A tryptophan sits on a loop of ribosomal RNA small subunit methyltransferase E from Clostridia, in a site it shares with several glutamates and a patch of hydrophobic side chains. This enzyme is the target, and the binder is a 125-residue nanobody. All structures and binding outcomes here are computer predictions, not measurements.

Target sequence: MPLFFIKETPVAGKVVKITGEDAHHISKVLRYKKGDIIEVSNGISYSGEGIIEEIDNKNNIIKVKIIKEEKDESGFTEITLFQAIPKGQKFDLIVQKNVEIGVKRIVPVFTKRIIPRYEEVKISDKIERWNKIAMEAAKQCKRKDIPLVEKPLNFQQLQEKIKNFDFFLVPWENEKSLTLKQVMNNIKKGEAQKIAIFIGPEGGFDEEEIKNCVEKGAIPLTLGKRILRTETAGFVVSTIMMYELADLGG

Starting nanobody: EVQLVESGGGVVQPGGSLRLSCAASGFTSSSIASYWYRQAAGIERELIASIALSGFTVYVDSVKGRFTISRDNSENTMYLQMNSLRAEDTGLYYCAKLVFRKKTSSEPDPLLLYWGQGTLVTVSS

Predicted structure:
Amino acid sequence: MPLFFIKETPVAGKVVKITGEDAHHISKVLRYKKGDIIEVSNGISYSGEGIIEEIDNKNNIIKVKIIKEEKDESGFTEITLFQAIPKGQKFDLIVQKNVEIGVKRIVPVFTKRIIPRYEEVKISDKIERWNKIAMEAAKQCKRKDIPLVEKPLNFQQLQEKIKNFDFFLVPWENEKSLTLKQVMNNIKKGEAQKIAIFIGPEGGFDEEEIKNCVEKGAIPLTLGKRILRTETAGFVVSTIMMYELADLGG
Amino acid sequence: EVQLVESGGGVVQPGGSLRLSCAASGFTSSSIASYWYRQAAGIERELIASIALSGFTVYVDSVKGRFTISRDNSENTMYLQMNSLRAEDTGLYYCAKLVFRKKTSSEPDPLLLYWGQGTLVTVSS
């Protein structure tokens, strides 16, 4: 049963509209017709099953009557990935894979303090593209909530966010003693609600960055003896955390 | 002059308690992390507990529920309360702090792990 995202909340008896590329996909690629059943989600907490009532190919509109609804009442640990933007085009992959793992929010982080103002248009285009990647990845893996790729933060803005989390973890190669395993064994399962992971750039964190994070409550830790690439580290930590604290692995 | 000085070690019977202290002096900035390690004869030092600036504590399984790490609000003294001591707890106990050392130059502050001298804990009947 294919999944499609809608802006409205699916409520039994309500008729909702699917438009644009999704409407084309349903009618032209999947070749669905009136009476066929699809799954819909508002991308947040409500999903449902719907029967196609009308296909308007001329305007690319499909009307779907909701026959049953479901609310996700998760109170489980939510993982936010703060990811330093790597060189090249690696961020697209980071978004795609961490959506599949189940990360709730992805926050790009600039390694430099200030972005020149004339670059703001390019950043907005990147954010739009990354959120499209997140939505497509969520659809592909049947994830009913669409994770948000947020507006990038500079380092000072990130520091102000640290206190909003129950745990703010920073994998860091110069931490030799405290391991991710030890930290995870000391987090009470079922009680932690907001956990952040901050992954540094290819060159790692500088000393002032780590000092300032720790002063605000961040917990530095090691991932082991080998140094992981920035695009690998986030995926690994997210996988372990989803396995230990959430729904990955059954 | 930067120093960490442990105290409170001694001889105790199984099931007994000890409280170790780690007094820090000469530090100009807060530590990144603070630790207790122990070293039994013939074994490498092992981390047994840590405390973050946030107050989050981590214990290894062998001491969890028996040992408690804490610090005073000045953050100049760190403690390890050891209860229900066992023979395998015998060893040298070290405190350690991970700190950026301030320099007068424009160079980045180097990250250093500072160690105390160790205090001996012997658990025997």

Numbering runs sequentially along each chain, with no antibody scheme. At the start, the binder's CDR3 meets the target's tryptophan, W172, and nearby E207 and K211. CDR2 covers the hydrophobic patch around target V183, while binder Y35 and Y37 hydrogen-bond to target E175 and S177, respectively. Each round makes one swap in the template, the best design so far.

## Round 1: V58→T

The entry for V58→T lists its predicted effect on binding as unfavorable. In CDR2, V58 rests against target L178, Q182, V183 and N186, and the variant cannot be placed reliably. Threonine is similar in shape but trades a methyl for a hydroxyl, which likely suits the leucine and valine neighbors poorly. The template keeps V58.

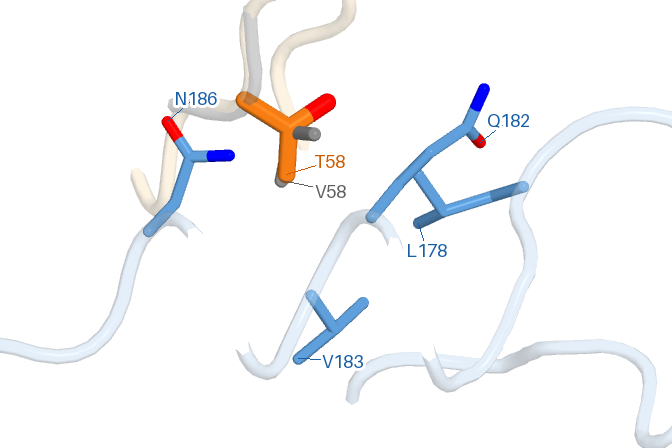
V58→T is overlaid on the earlier pose, with the old side chain gray, the new one orange, and target L178, Q182, V183 and N186 blue. Here and below, any dashes link polar atoms that lie close in one sampled model; only those that persist from model to model count as bonds in the text.

## Round 2: D109→I

Basically, D109→I pushes predicted binding downward. D109 in CDR3 only grazes target E207, yet with isoleucine the nanobody's position becomes uncertain. That faint contact does not explain the loss, though aspartate may help shape the loop. D109 stays.

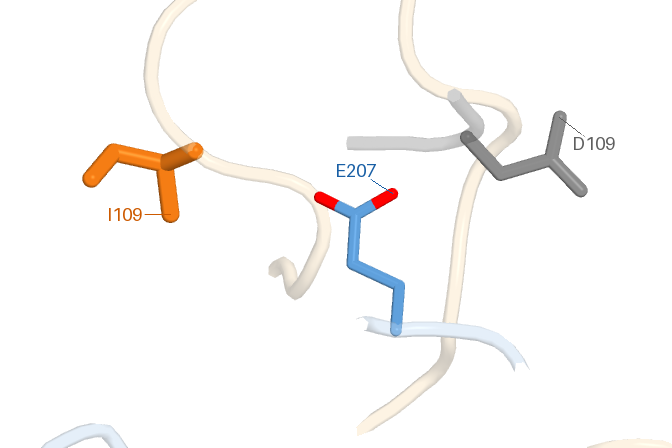
D109→I is overlaid on the earlier pose beside target E207.

## Round 3: S50→L

S50→L probably impairs binding, by this prediction. The small CDR2 serine just reaches target L178, and no dependable complex emerges with leucine. A hydrophobic partner for L178 is chemically plausible, but there may be no room for one this large. The swap is dropped.

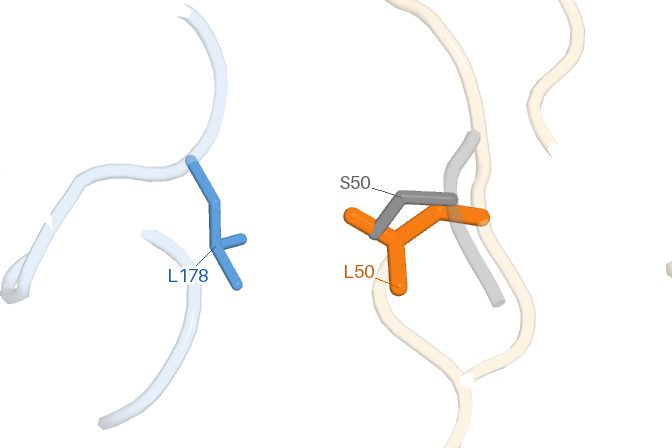
S50→L is shown beside target L178.

## Round 4: F56→M

For F56→M, the computed effect on binding is unfavorable. The CDR2 ring nestles among target F167, V183, N186, I187 and I219, whereas the methionine variant has no clear placement. Methionine is hydrophobic too, but its flexible chain likely fills this patch less well than a flat ring. F56 remains.

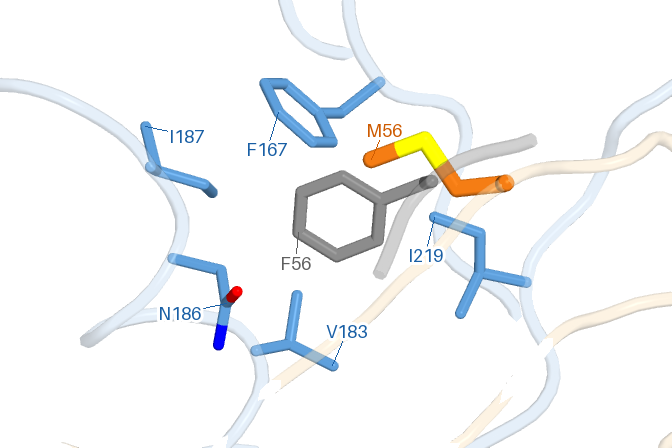
F56→M is shown among target F167, V183, N186, I187 and I219.

## Round 5: P110→S

Basically, P110→S leaves predicted binding about where it is. Either residue in this CDR3 position only brushes target E207. Nearby, binder L111 gains contact with target E207 and I210, but binder F100 loses E207 and binder D109 approaches the like-charged target E208. These shifts may cancel, and the template is unchanged.

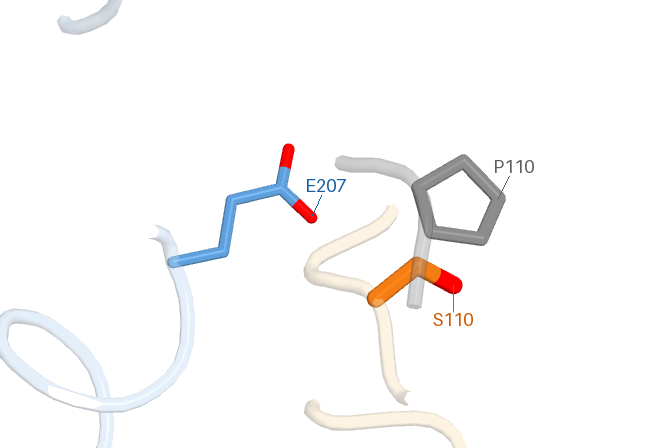
P110→S is shown next to target E207.

## Round 6: L111→Y

L111→Y probably improves binding, and the predicted gain is large. Both side chains lie against target W172 and N174, so the contact partners alone do not explain it. A broad aromatic ring in CDR3 plausibly matches the tryptophan better than a branched leucine does, and it brings a hydroxyl to a polar neighborhood. Y111 joins the template.

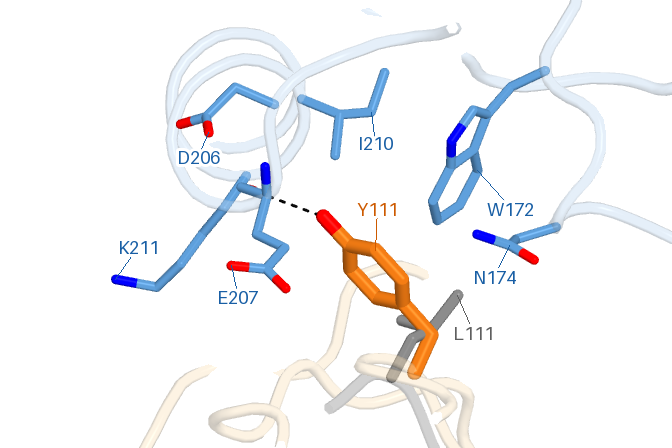
L111→Y is shown with target W172, N174, D206, E207, I210 and K211.

## Round 7: F56→N

The entry for F56→N lists a strongly unfavorable predicted effect. A small polar amide replaces the ring that meets target F167, V183, I187 and I219, and the complex can no longer be modelled with confidence. Asparagine presumably offers too little nonpolar surface to cover this patch. The template keeps F56.

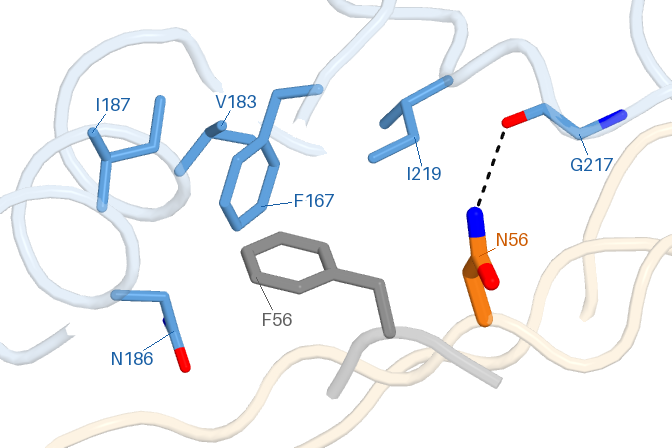
F56→N is shown with target F167, V183, N186, I187, G217 and I219.

## Round 8: F100→Y

Basically, F100→Y pushes computed binding upward. F100 in CDR3 leans on target E207 and K211. Tyrosine keeps both and also reaches target E208, forming a hydrogen bond. Elsewhere, binder S30 and I32 settle against target K211, and binder Y35 against target E175. The hydroxyl likely helps by giving an acidic surface a donor without sacrificing the ring. Y100 is carried forward.

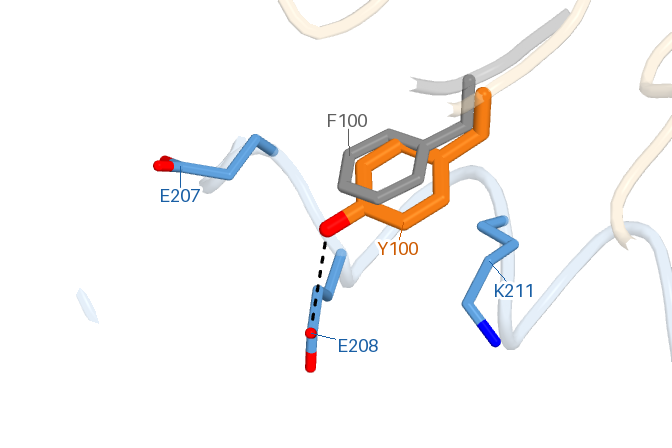
F100→Y is shown with target E207, E208 and K211.

## Round 9: K102→H

K102→H probably makes no real difference to binding, as modelled. The CDR3 lysine skims target E208, and histidine skims both E207 and E208. Neither engages firmly, which suggests that a positive charge counts for little this far out on the rim. K102 stays.

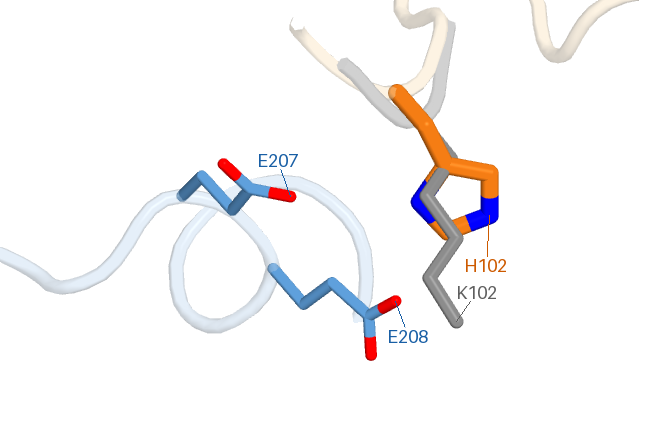
K102→H is shown near target E207 and E208.

## Round 10: A33→K

For A33→K, the predicted effect is strongly unfavorable. A33 in CDR1 has no consistent contact with the target, and the lysine variant finds no reliable docking position. Contacts therefore give no explanation, though a long charged chain may crowd the neighboring binder residues I32 and Y35. The swap is discarded.

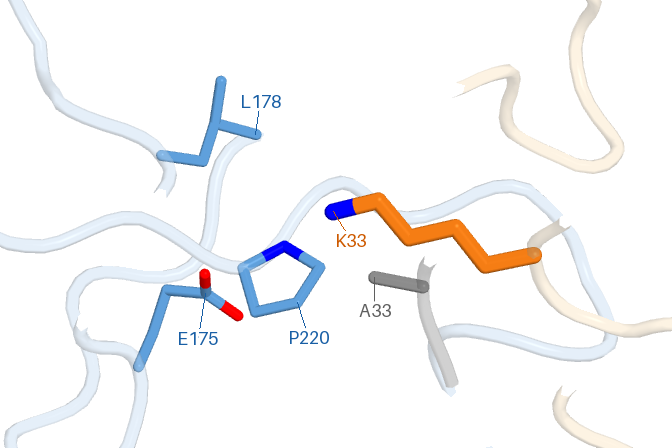
A33→K is shown with target E175, L178 and P220.

## Round 11: S54→R

Basically, S54→R raises predicted binding. In the template, this CDR2 serine makes only glancing contact with target G217. Arginine lies against G217 and hydrogen-bonds to the backbone of target E215, while binder Y100 gains a hydrogen bond to target E207. Arginine's reach and ability to donate to a backbone carbonyl are the likely advantages. R54 enters the template.

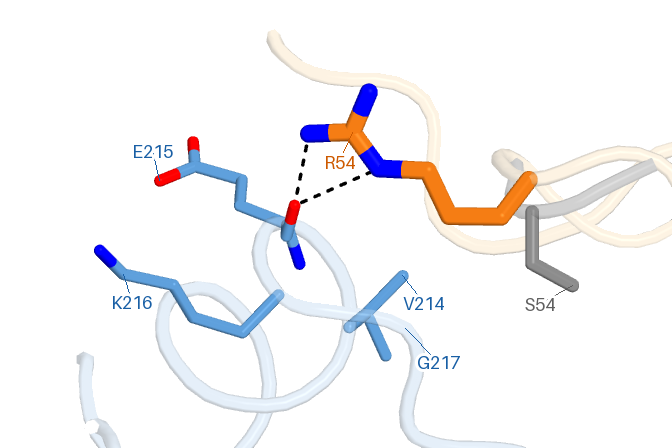
S54→R is shown with target V214, E215, K216 and G217.

## Round 12: F56→L

F56→L probably impairs binding, with a large computed loss. The ring's fit against the patch around target F167 and I219 gives way to an uncertain arrangement. Leucine, methionine and asparagine all fall short, so hydrophobicity alone seems insufficient and the ring's size and shape likely matter. Methionine may lose least because it reaches farther than the other two. F56 is retained.

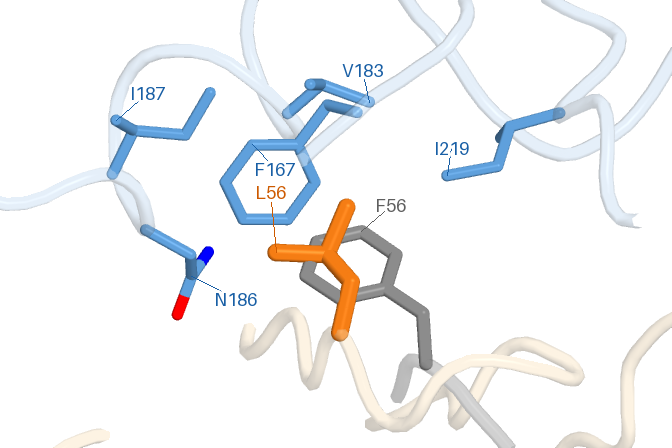
F56→L is shown among target F167, V183, N186, I187 and I219.

## Round 13: Y111→F

The entry for Y111→F lists its modelled effect as unfavorable. In the current template, Y111 contacts target W172 and E207 and hydrogen-bonds to the backbone of E207 and K211. Phenylalanine keeps the ring contacts but cannot make those bonds. Binder Y100 and K103 also lose hydrogen bonds to target E207, although binder S30 gains one to target E215. The hydroxyl appears to help anchor CDR3, and Y111 stays.

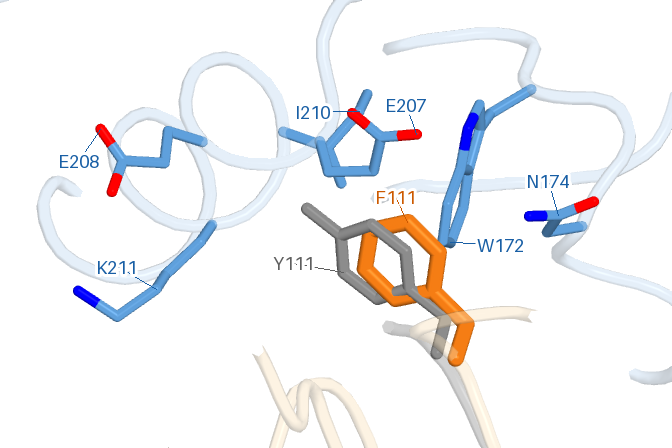
Y111→F is shown with target W172, N174, E207, E208, I210 and K211.

## Round 14: I32→L

Basically, I32→L pushes expected binding downward. Both isomers in this CDR1 position touch target K211 and V214, but with leucine, binder Y35 no longer sits snugly against target E175. Moving the side chain's branch point may shift the loop enough to loosen a neighbor. The template keeps I32.

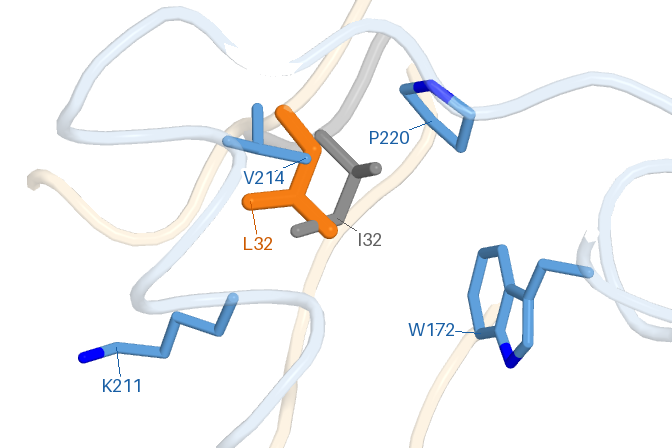
I32→L is shown with target W172, K211, V214 and P220.

## Round 15: Y111→L

Y111→L is predicted to impair binding severely. Leucine still meets target W172 but gives up the contact with E207 and the hydrogen bonds to the target backbone. Binder I32, Y35 and L53 also lose their close fit with target K211, E175 and V214, respectively. The drop exceeds that with phenylalanine, suggesting that ring and hydroxyl each contribute. Y111 remains.

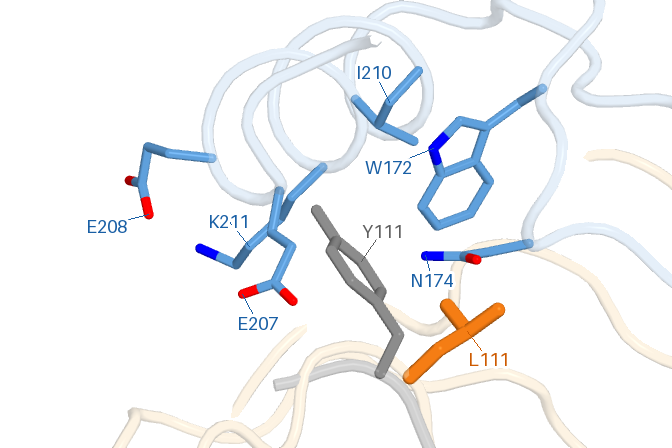
Y111→L is shown with target W172, N174, E207, E208, I210 and K211.

## Round 16: L98→E

The entry for L98→E lists a strongly unfavorable computed effect. L98 in CDR3 rests on target W172, whereas glutamate loses that contact and puts a negative charge near target E175. Binder Y35 loses its hold on E175, hydrogen bond included, and binder I32 parts from target K211. A new bond from binder R54 to the backbone of target F165 does not compensate. Repulsion and lost hydrophobic contact are the likely causes, and L98 stays.

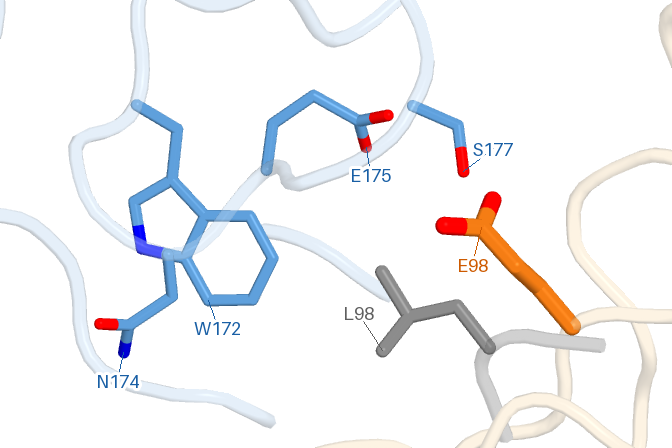
L98→E is shown with target W172, N174, E175 and S177.

## The resulting design

The best design carries S54→R/F100→Y/L111→Y. It is predicted to bind far better than the start, and its interface is modelled with confidence.

Final nanobody: EVQLVESGGGVVQPGGSLRLSCAASGFTSSSIASYWYRQAAGIERELIASIALRGFTVYVDSVKGRFTISRDNSENTMYLQMNSLRAEDTGLYYCAKLVYRKKTSSEPDPYLLYWGQGTLVTVSS

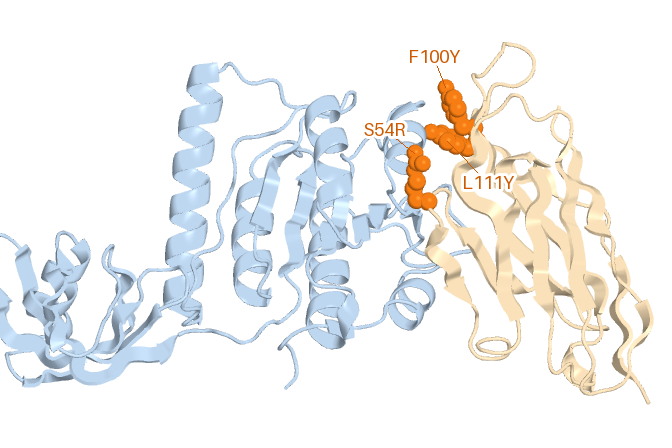
The whole complex shows the target in pale blue and the binder in pale orange, with the side chains from S54→R/F100→Y/L111→Y as orange spheres.

## What this target wants

The predictions favor aromatic anchors in both CDR2 and CDR3. Binder position 56 does best with phenylalanine against target F167, V183, I187 and I219, supported by a nonpolar V58. Position 111 does best with tyrosine, whose ring meets target W172 while its hydroxyl reaches the backbone of E207 and K211. Binder L98 adds hydrophobic contact with the same tryptophan.

Around these anchors, the predictions favor hydrogen-bond donors: tyrosine at 100 for target E207 and E208, and arginine at 54 for the backbone of target E215. Isoleucine is preferred to leucine at 32. Binder Y35 and Y37 bond to target E175 and S177 in both the starting and final designs, though neither is varied.

The changes to avoid, by these predictions, are losing the ring at 56, losing the ring or hydroxyl at 111, adding polarity at 58, and placing an acid at 98 near target E175. Binder A33, S50 and D109 are also best left alone on present evidence, despite having little or no target contact. Positions 102 and 110 tolerate the swaps tried but show no predicted gain.